Target, a PemK-like plasmid maintenance toxin from Pseudomonadota: MLPTEPKVGWVFRYSYLWHWQHLEGREEGDKDRPALVLAIVETTEDGTPAVRVLPVTHTPPSDPGDAIEIPPATKRRLGLDDERSWIVLTESNRFVWPGPDVRPIDTETGYLGPLPPALFEEIKRRFVELARGQRHRATARSE

Starting binder, a 113-residue nanobody: QVQLQESGGGLVQPGGSLRLSCAASGTDIELNSMGWYRQAPGKERELVASILILGDTNYAESVEGRFTISRDNVKNTLYLQMNSLKPEDTAMYYCRDLDTRSWGQGTQVTVSS

Backbone model:
Amino acid sequence: MLPTEPKVGWVFRYSYLWHWQHLEGREEGDKDRPALVLAIVETTEDGTPAVRVLPVTHTPPSDPGDAIEIPPATKRRLGLDDERSWIVLTESNRFVWPGPDVRPIDTETGYLGPLPPALFEEIKRRFVELARGQRHRATARSE
Amino acid sequence: QVQLQESGGGLVQPGGSLRLSCAASGTDIELNSMGWYRQAPGKERELVASILILGDTNYAESVEGRFTISRDNVKNTLYLQMNSLKPEDTAMYYCRDLDTRSWGQGTQVTVSS
């Protein structure tokens, strides 16, 4: 099922478009992956929310400040694989929810589940620090 | 539980100023996208101003240049400074946490001679 409304702090499956793919003129990502709803970033006049989402990857960051590792217990609770995973802080996608790139999953909510609150607050804080240091790239997705 | 409490509304003459406050609990306004909405009699609620997680602000065209959204992260309080008020600004003003979709109770602003 598809998640009908954005849930800030929740993880879902999504065809994330990396910034380098965007710069090459691509409009679709290569595969679906876990992604985090970081924030609501706009509500249009008809009440439709726009969101900022962060990708999850198995690729360790070159700079430790560029990503936050998801703890193994959290990965198990979310039903993710047992390979190490990071939430990337240096880029995001922005789009009007839900858009064509959100992927259905077999859960009652359409989400994999929430992050622990303390982890999510740390992600938000480090994301803000990174963005204020101009080390963040946002990619707008077409509807 | 997110709770939002507006204050600072009142009666003011055209051209006057007011500062609305929204005290928040159960949410960290520094890290959430926040907004001010208003509803005039017989109209739908409309977005007036928003401040996003990175500090970017957005304003309705009708208030741009006259209203300023800001926040005090120590007090966990959102503000709306309203200058050069016009009769058209008369409405109930609401604070909203955009990330949790929580609303405050509203504070009335009335601009009339």

The target site comprised a loop (Glu5, Pro6, Val8), strand residues Leu38 to Thr43 and Arg52, and a helical face (Glu121, Lys124, Arg125, Phe127, Val128, Ala131). Numbering is sequential along each chain, with no antibody scheme applied. All structures and outcomes were computed, not measured in a laboratory. Each mutant was made from, and compared with, the best design so far, called the reference.

## Mutant 1: S33P

With S33P in CDR1, predicted binding went down. Binder Ser33 had hydrogen-bonded to the backbone of target Ile40, and the mutant could not be placed reliably. Proline lacks both a hydroxyl and a backbone NH, so it probably could not make that bond.

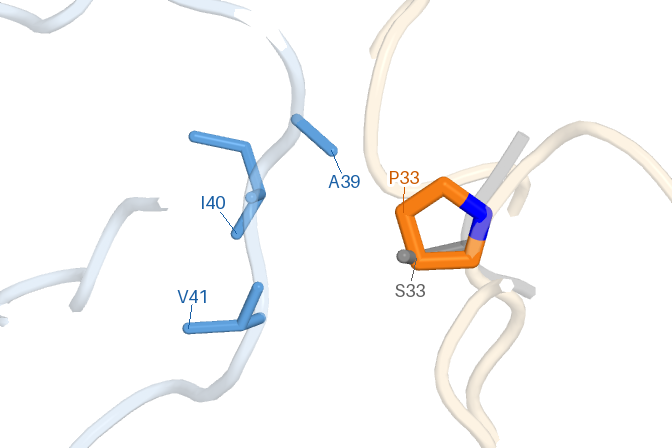
S33P near target Ala39, Ile40 and Val41, with the old side chain gray, the new one orange and target residues blue. In every panel, a dashed line is a polar contact in that particular model; the text goes by what most predictions agree on, which may be fewer bonds.

## Mutant 2: I53Y

I53Y in CDR2 was expected to lower affinity. Binder Ile53 had rested against target Phe127 and Val128. No dependable pose emerged with tyrosine, whose ring may have been too bulky for this nonpolar patch.

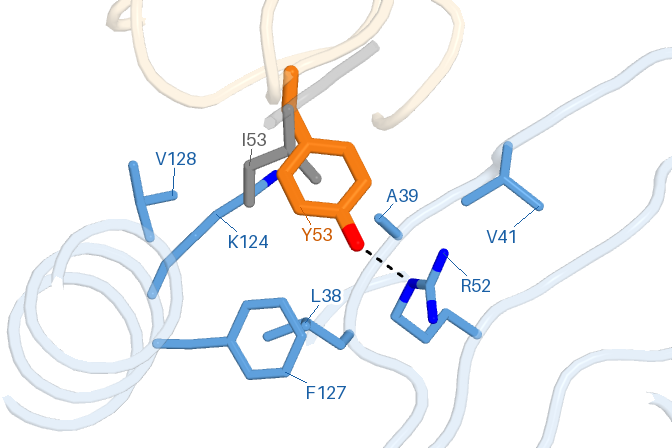
I53Y with target Leu38, Phe127 and Val128.

## Mutant 3: L31D

Modelled binding, given L31D in CDR1, dropped. Binder Leu31 had lain against target Lys124 and Arg125, and the mutant's pose was uncertain. Although both partners are positively charged, their long carbon stems may have suited leucine better than a short acid.

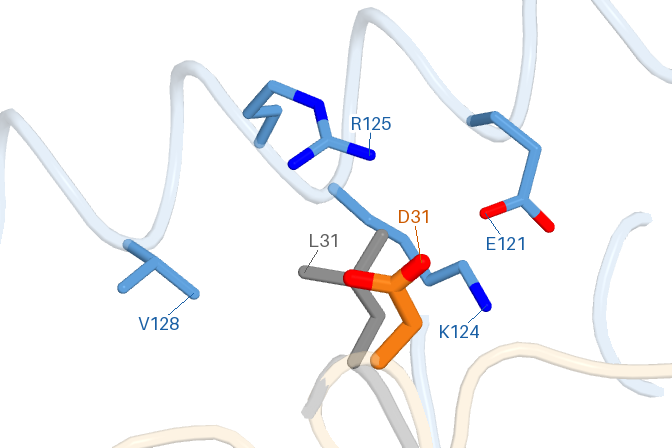
L31D, laid onto the reference pose, with target Glu121, Lys124 and Arg125.

## Mutant 4: I53E

What happened with I53E in CDR2 was that predicted binding fell. No reliable pose remained to replace isoleucine's packing on target Phe127 and Val128. Burying a charge against these hydrophobic residues would probably be costly.

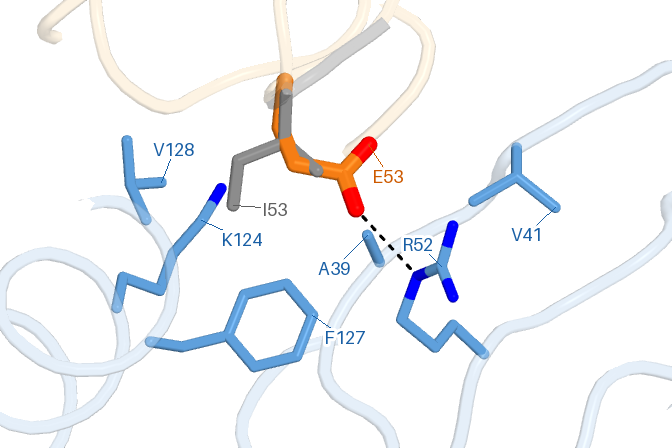
I53E with target Lys124, Phe127 and Val128.

## Mutant 5: D28T

D28T in CDR1 was expected to raise affinity. Binder Asp28 had formed a salt bridge with target Arg125, whereas threonine only grazed Glu121 and Arg125. Elsewhere, binder Arg101 came near the like-charged target Lys7. These contacts did not explain the gain, but they suggested the salt bridge was dispensable. This mutant became the reference.

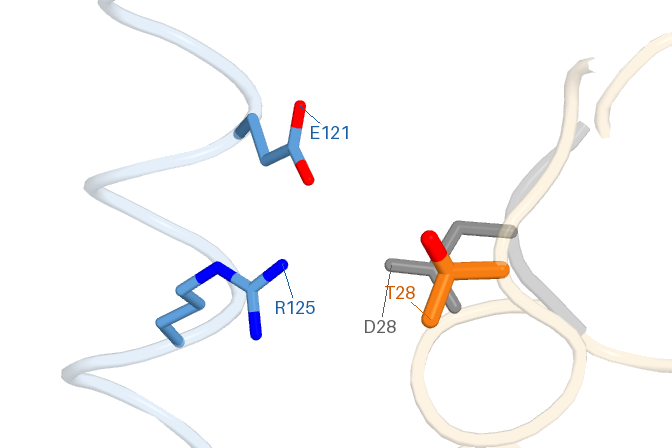
D28T with target Glu121 and Arg125.

## Mutant 6: N32H, L54F, R101Q

Computed binding, given N32H in CDR1, L54F in CDR2 and R101Q in CDR3, dropped sharply. Binder Asn32 had hydrogen-bonded to target Lys124, and Leu54 had packed against target Phe127, Val128 and Ala131. Binder Arg101 had formed a salt bridge with target Glu5 and a hydrogen bond to the Pro6 backbone. The mutant had no trustworthy pose, and this comparison could not apportion the loss among its edits.

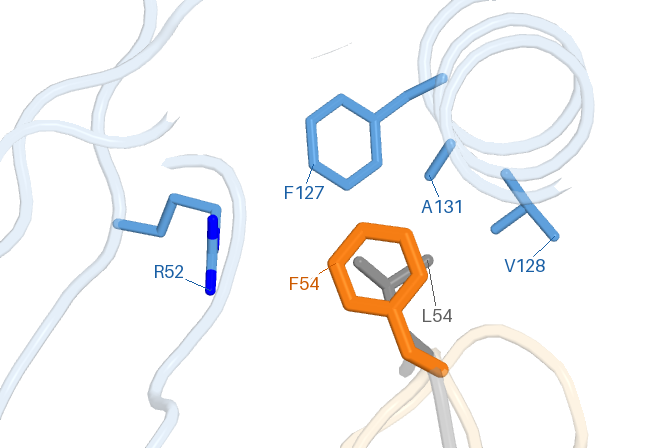
L54F with target Phe127, Val128 and Ala131.

## Mutant 7: S33Y, L52Y, D99A

With S33Y in CDR1, L52Y in CDR2 and D99A in CDR3, predicted binding went down steeply. Binder Ser33 and Asp99 had both hydrogen-bonded to the target Ile40 backbone, while Leu52 touched target Val41 and Asp99 touched Val8. The mutant could not be positioned with confidence. Crowding by the tyrosines or lost hydrogen bonds could have been responsible.

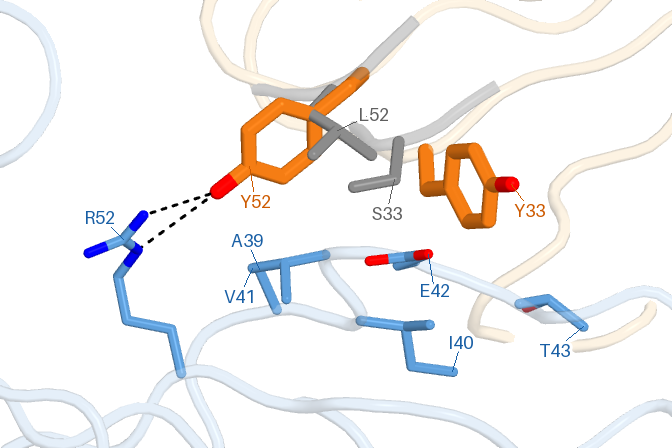
S33Y and L52Y with target Ile40, Val41 and Glu42.

## Mutant 8: I53L

I53L in CDR2 was expected to increase affinity. In the reference, binder Ile53 contacted target Lys124, Phe127 and Val128. Leucine gave up Lys124, kept the other two and reached strand residues Leu38 and Ala39. Branching farther from the backbone apparently let it span helix and strand, without tyrosine's bulk or glutamate's charge. The edit was carried forward.

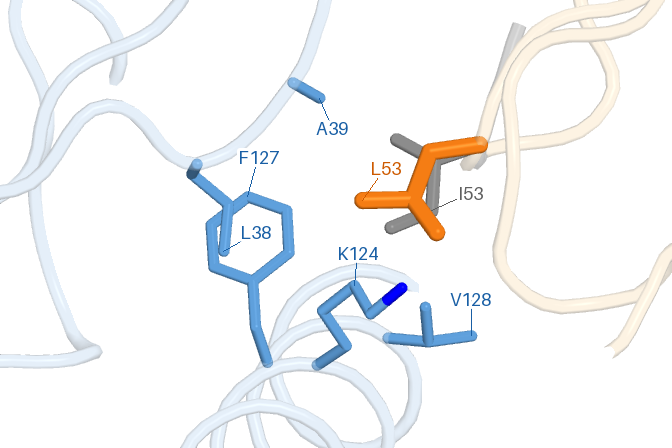
I53L with target Leu38, Ala39, Phe127 and Val128.

## Mutant 9: D99Q

Modelled binding, given D99Q in CDR3, declined. In this reference, binder Asp99 touched only target Val8. Glutamine kept that contact and added packing on Ala39 and a hydrogen bond to the Ile40 backbone, but binder Leu31 lost target Glu121 and Arg125. The longer side chain may have shifted the binder, trading helix packing for a local gain.

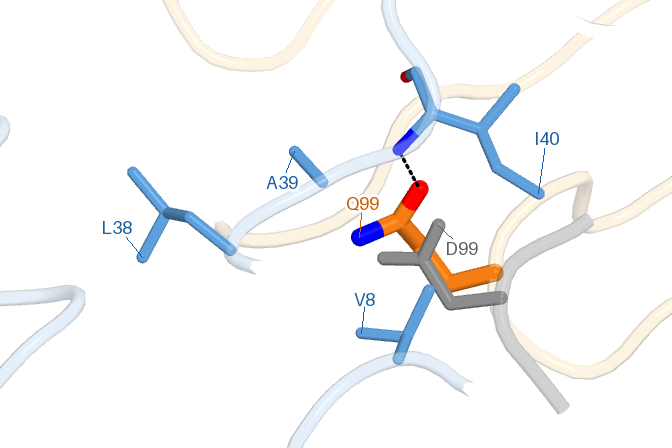
D99Q with target Val8, Ala39 and Ile40.

## Mutant 10: N58K

With N58K in CDR2, predicted binding stayed about the same. Binder Asn58 had no persistent target contact, whereas lysine formed a salt bridge with target Glu42. If exposed to water, such a pair would add little. The reference was unchanged.

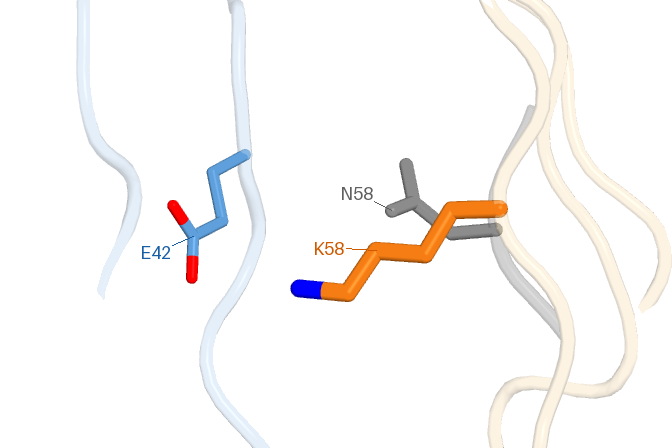
N58K with target Glu42.

## Mutant 11: L54F

L54F alone, in CDR2, was expected to lower affinity greatly. Binder Leu54 had fitted against target Phe127, Val128 and Ala131, and phenylalanine gave no convincing pose. Both are hydrophobic, so size or shape was the likely problem. This edit might have sufficed to cause the loss in mutant 6.

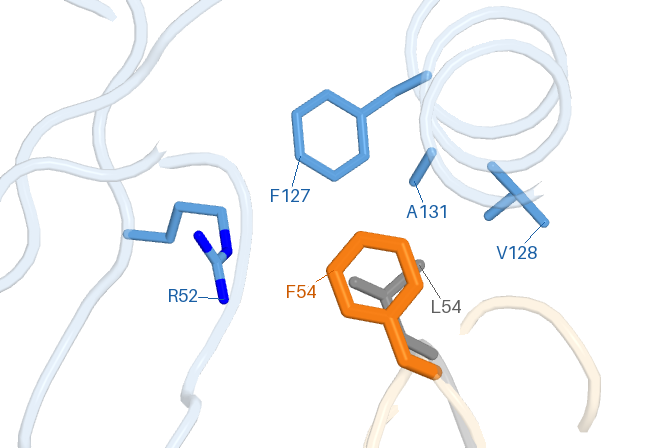
L54F with target Arg52, Phe127, Val128 and Ala131.

## Mutant 12: L31E

Computed binding, given L31E in CDR1, fell sharply. Binder Leu31 had packed against target Glu121, Lys124 and Arg125, with a hydrogen bond from its backbone to Lys124. Glutamate, like aspartate, left the pose unresolved. Both acids presumably sacrificed nonpolar packing and may have been repelled by Glu121.

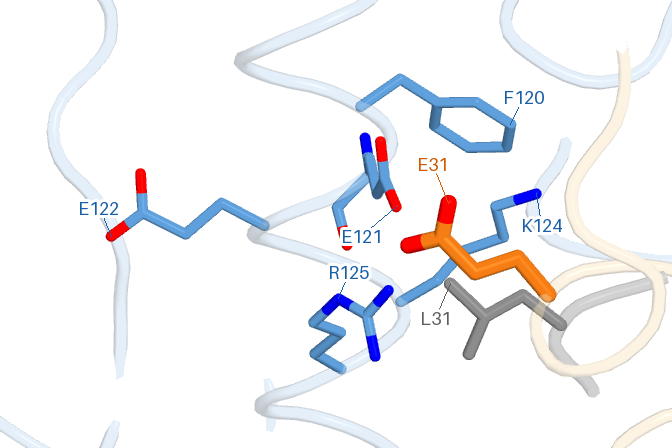
L31E, laid onto the reference pose, with target Glu121, Lys124 and Arg125.

## Mutant 13: I29V, L52F, N58K

With I29V in CDR1 and L52F and N58K in CDR2, predicted binding went up. Binder position 29 had no lasting target contact before or after, and Lys58 only brushed target Glu42 and Thr43. Binder Leu52 had touched just Val41 on the target strand, whereas phenylalanine covered Ile40, Val41 and Glu42. Binder Ser33 also gained packing on target Ile40. Since N58K alone had changed little, broader strand coverage was a plausible cause, but L52F was not tested separately. All three edits entered the reference.

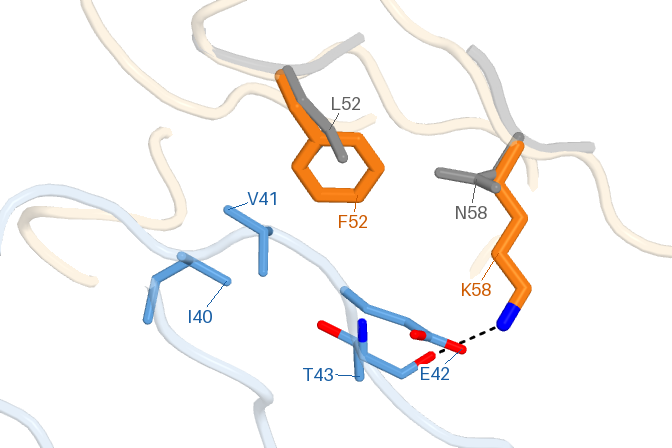
L52F and N58K with target Ile40, Val41, Glu42 and Thr43.

## Mutant 14: R101G

R101G in CDR3 was expected to leave affinity roughly intact. Glycine lost arginine's salt bridge with target Glu5 and its hydrogen bond to the Pro6 backbone, and made no stable contact instead. Those loop interactions apparently contributed little overall. The reference kept Arg101.

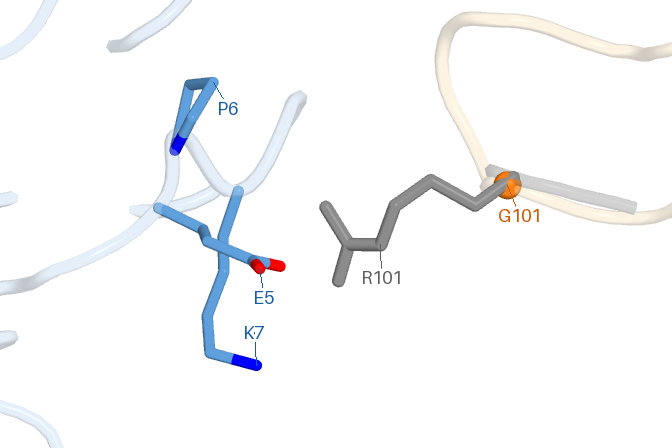
R101G with target Glu5, Pro6 and Lys7.

## Mutant 15: L54Y

Modelled binding, given L54Y in CDR2, dropped steeply. Tyrosine kept leucine's contacts with target Phe127 and Ala131 but lost Val128. Binder Leu31 also lost target Glu121, while binder Glu30 gained a salt bridge with target Arg132. As with phenylalanine, the ring probably fitted poorly against the helix.

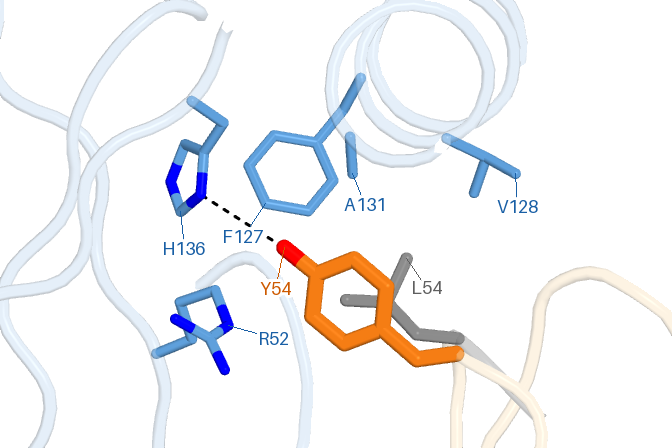
L54Y with target Phe127, Val128 and Ala131.

## Final design and target preferences

The best design was mutant 13, carrying D28T, I29V, L52F, I53L and N58K. Its predicted binding was far better than that of the starting binder, with moderate confidence in the interface.

Final binder: QVQLQESGGGLVQPGGSLRLSCAASGTTVELNSMGWYRQAPGKERELVASIFLLGDTKYAESVEGRFTISRDNVKNTLYLQMNSLKPEDTAMYYCRDLDTRSWGQGTQVTVSS

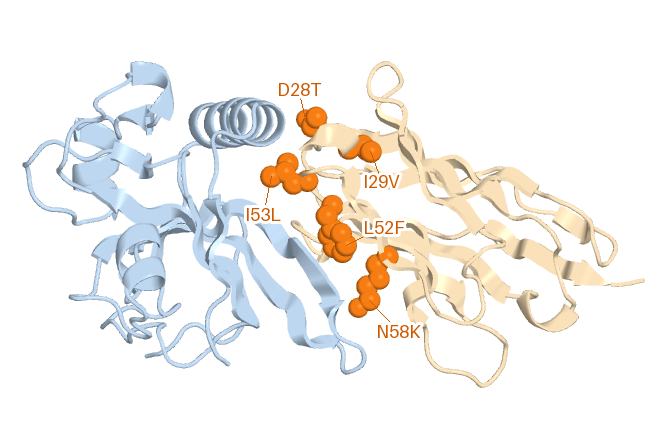
The final complex, with the target pale blue, the binder pale orange and side chains differing from the start as orange spheres.

The predictions favored leucine at binder positions 31, 53 and 54. Leu31 lay against target Glu121, Lys124 and Arg125, Leu53 linked target Leu38 and Ala39 to Phe127 and Val128, and Leu54 covered target Phe127, Val128 and Ala131. Binder Phe52 appeared to suit the target strand, though its own contribution was not isolated. Small polar side chains completed the interface, with binder Ser33 and Asp99 hydrogen-bonded to the target Ile40 backbone and binder Asn32 to target Lys124.

The predictions argued against acids at binder position 31, proline at 33, tyrosine or glutamate at 53, aromatic rings at 54 and glutamine at 99. Salt bridges from binder positions 28, 58 and 101 brought no clear predicted benefit, and the models instead favored closely fitted nonpolar packing across the target's helix and strand.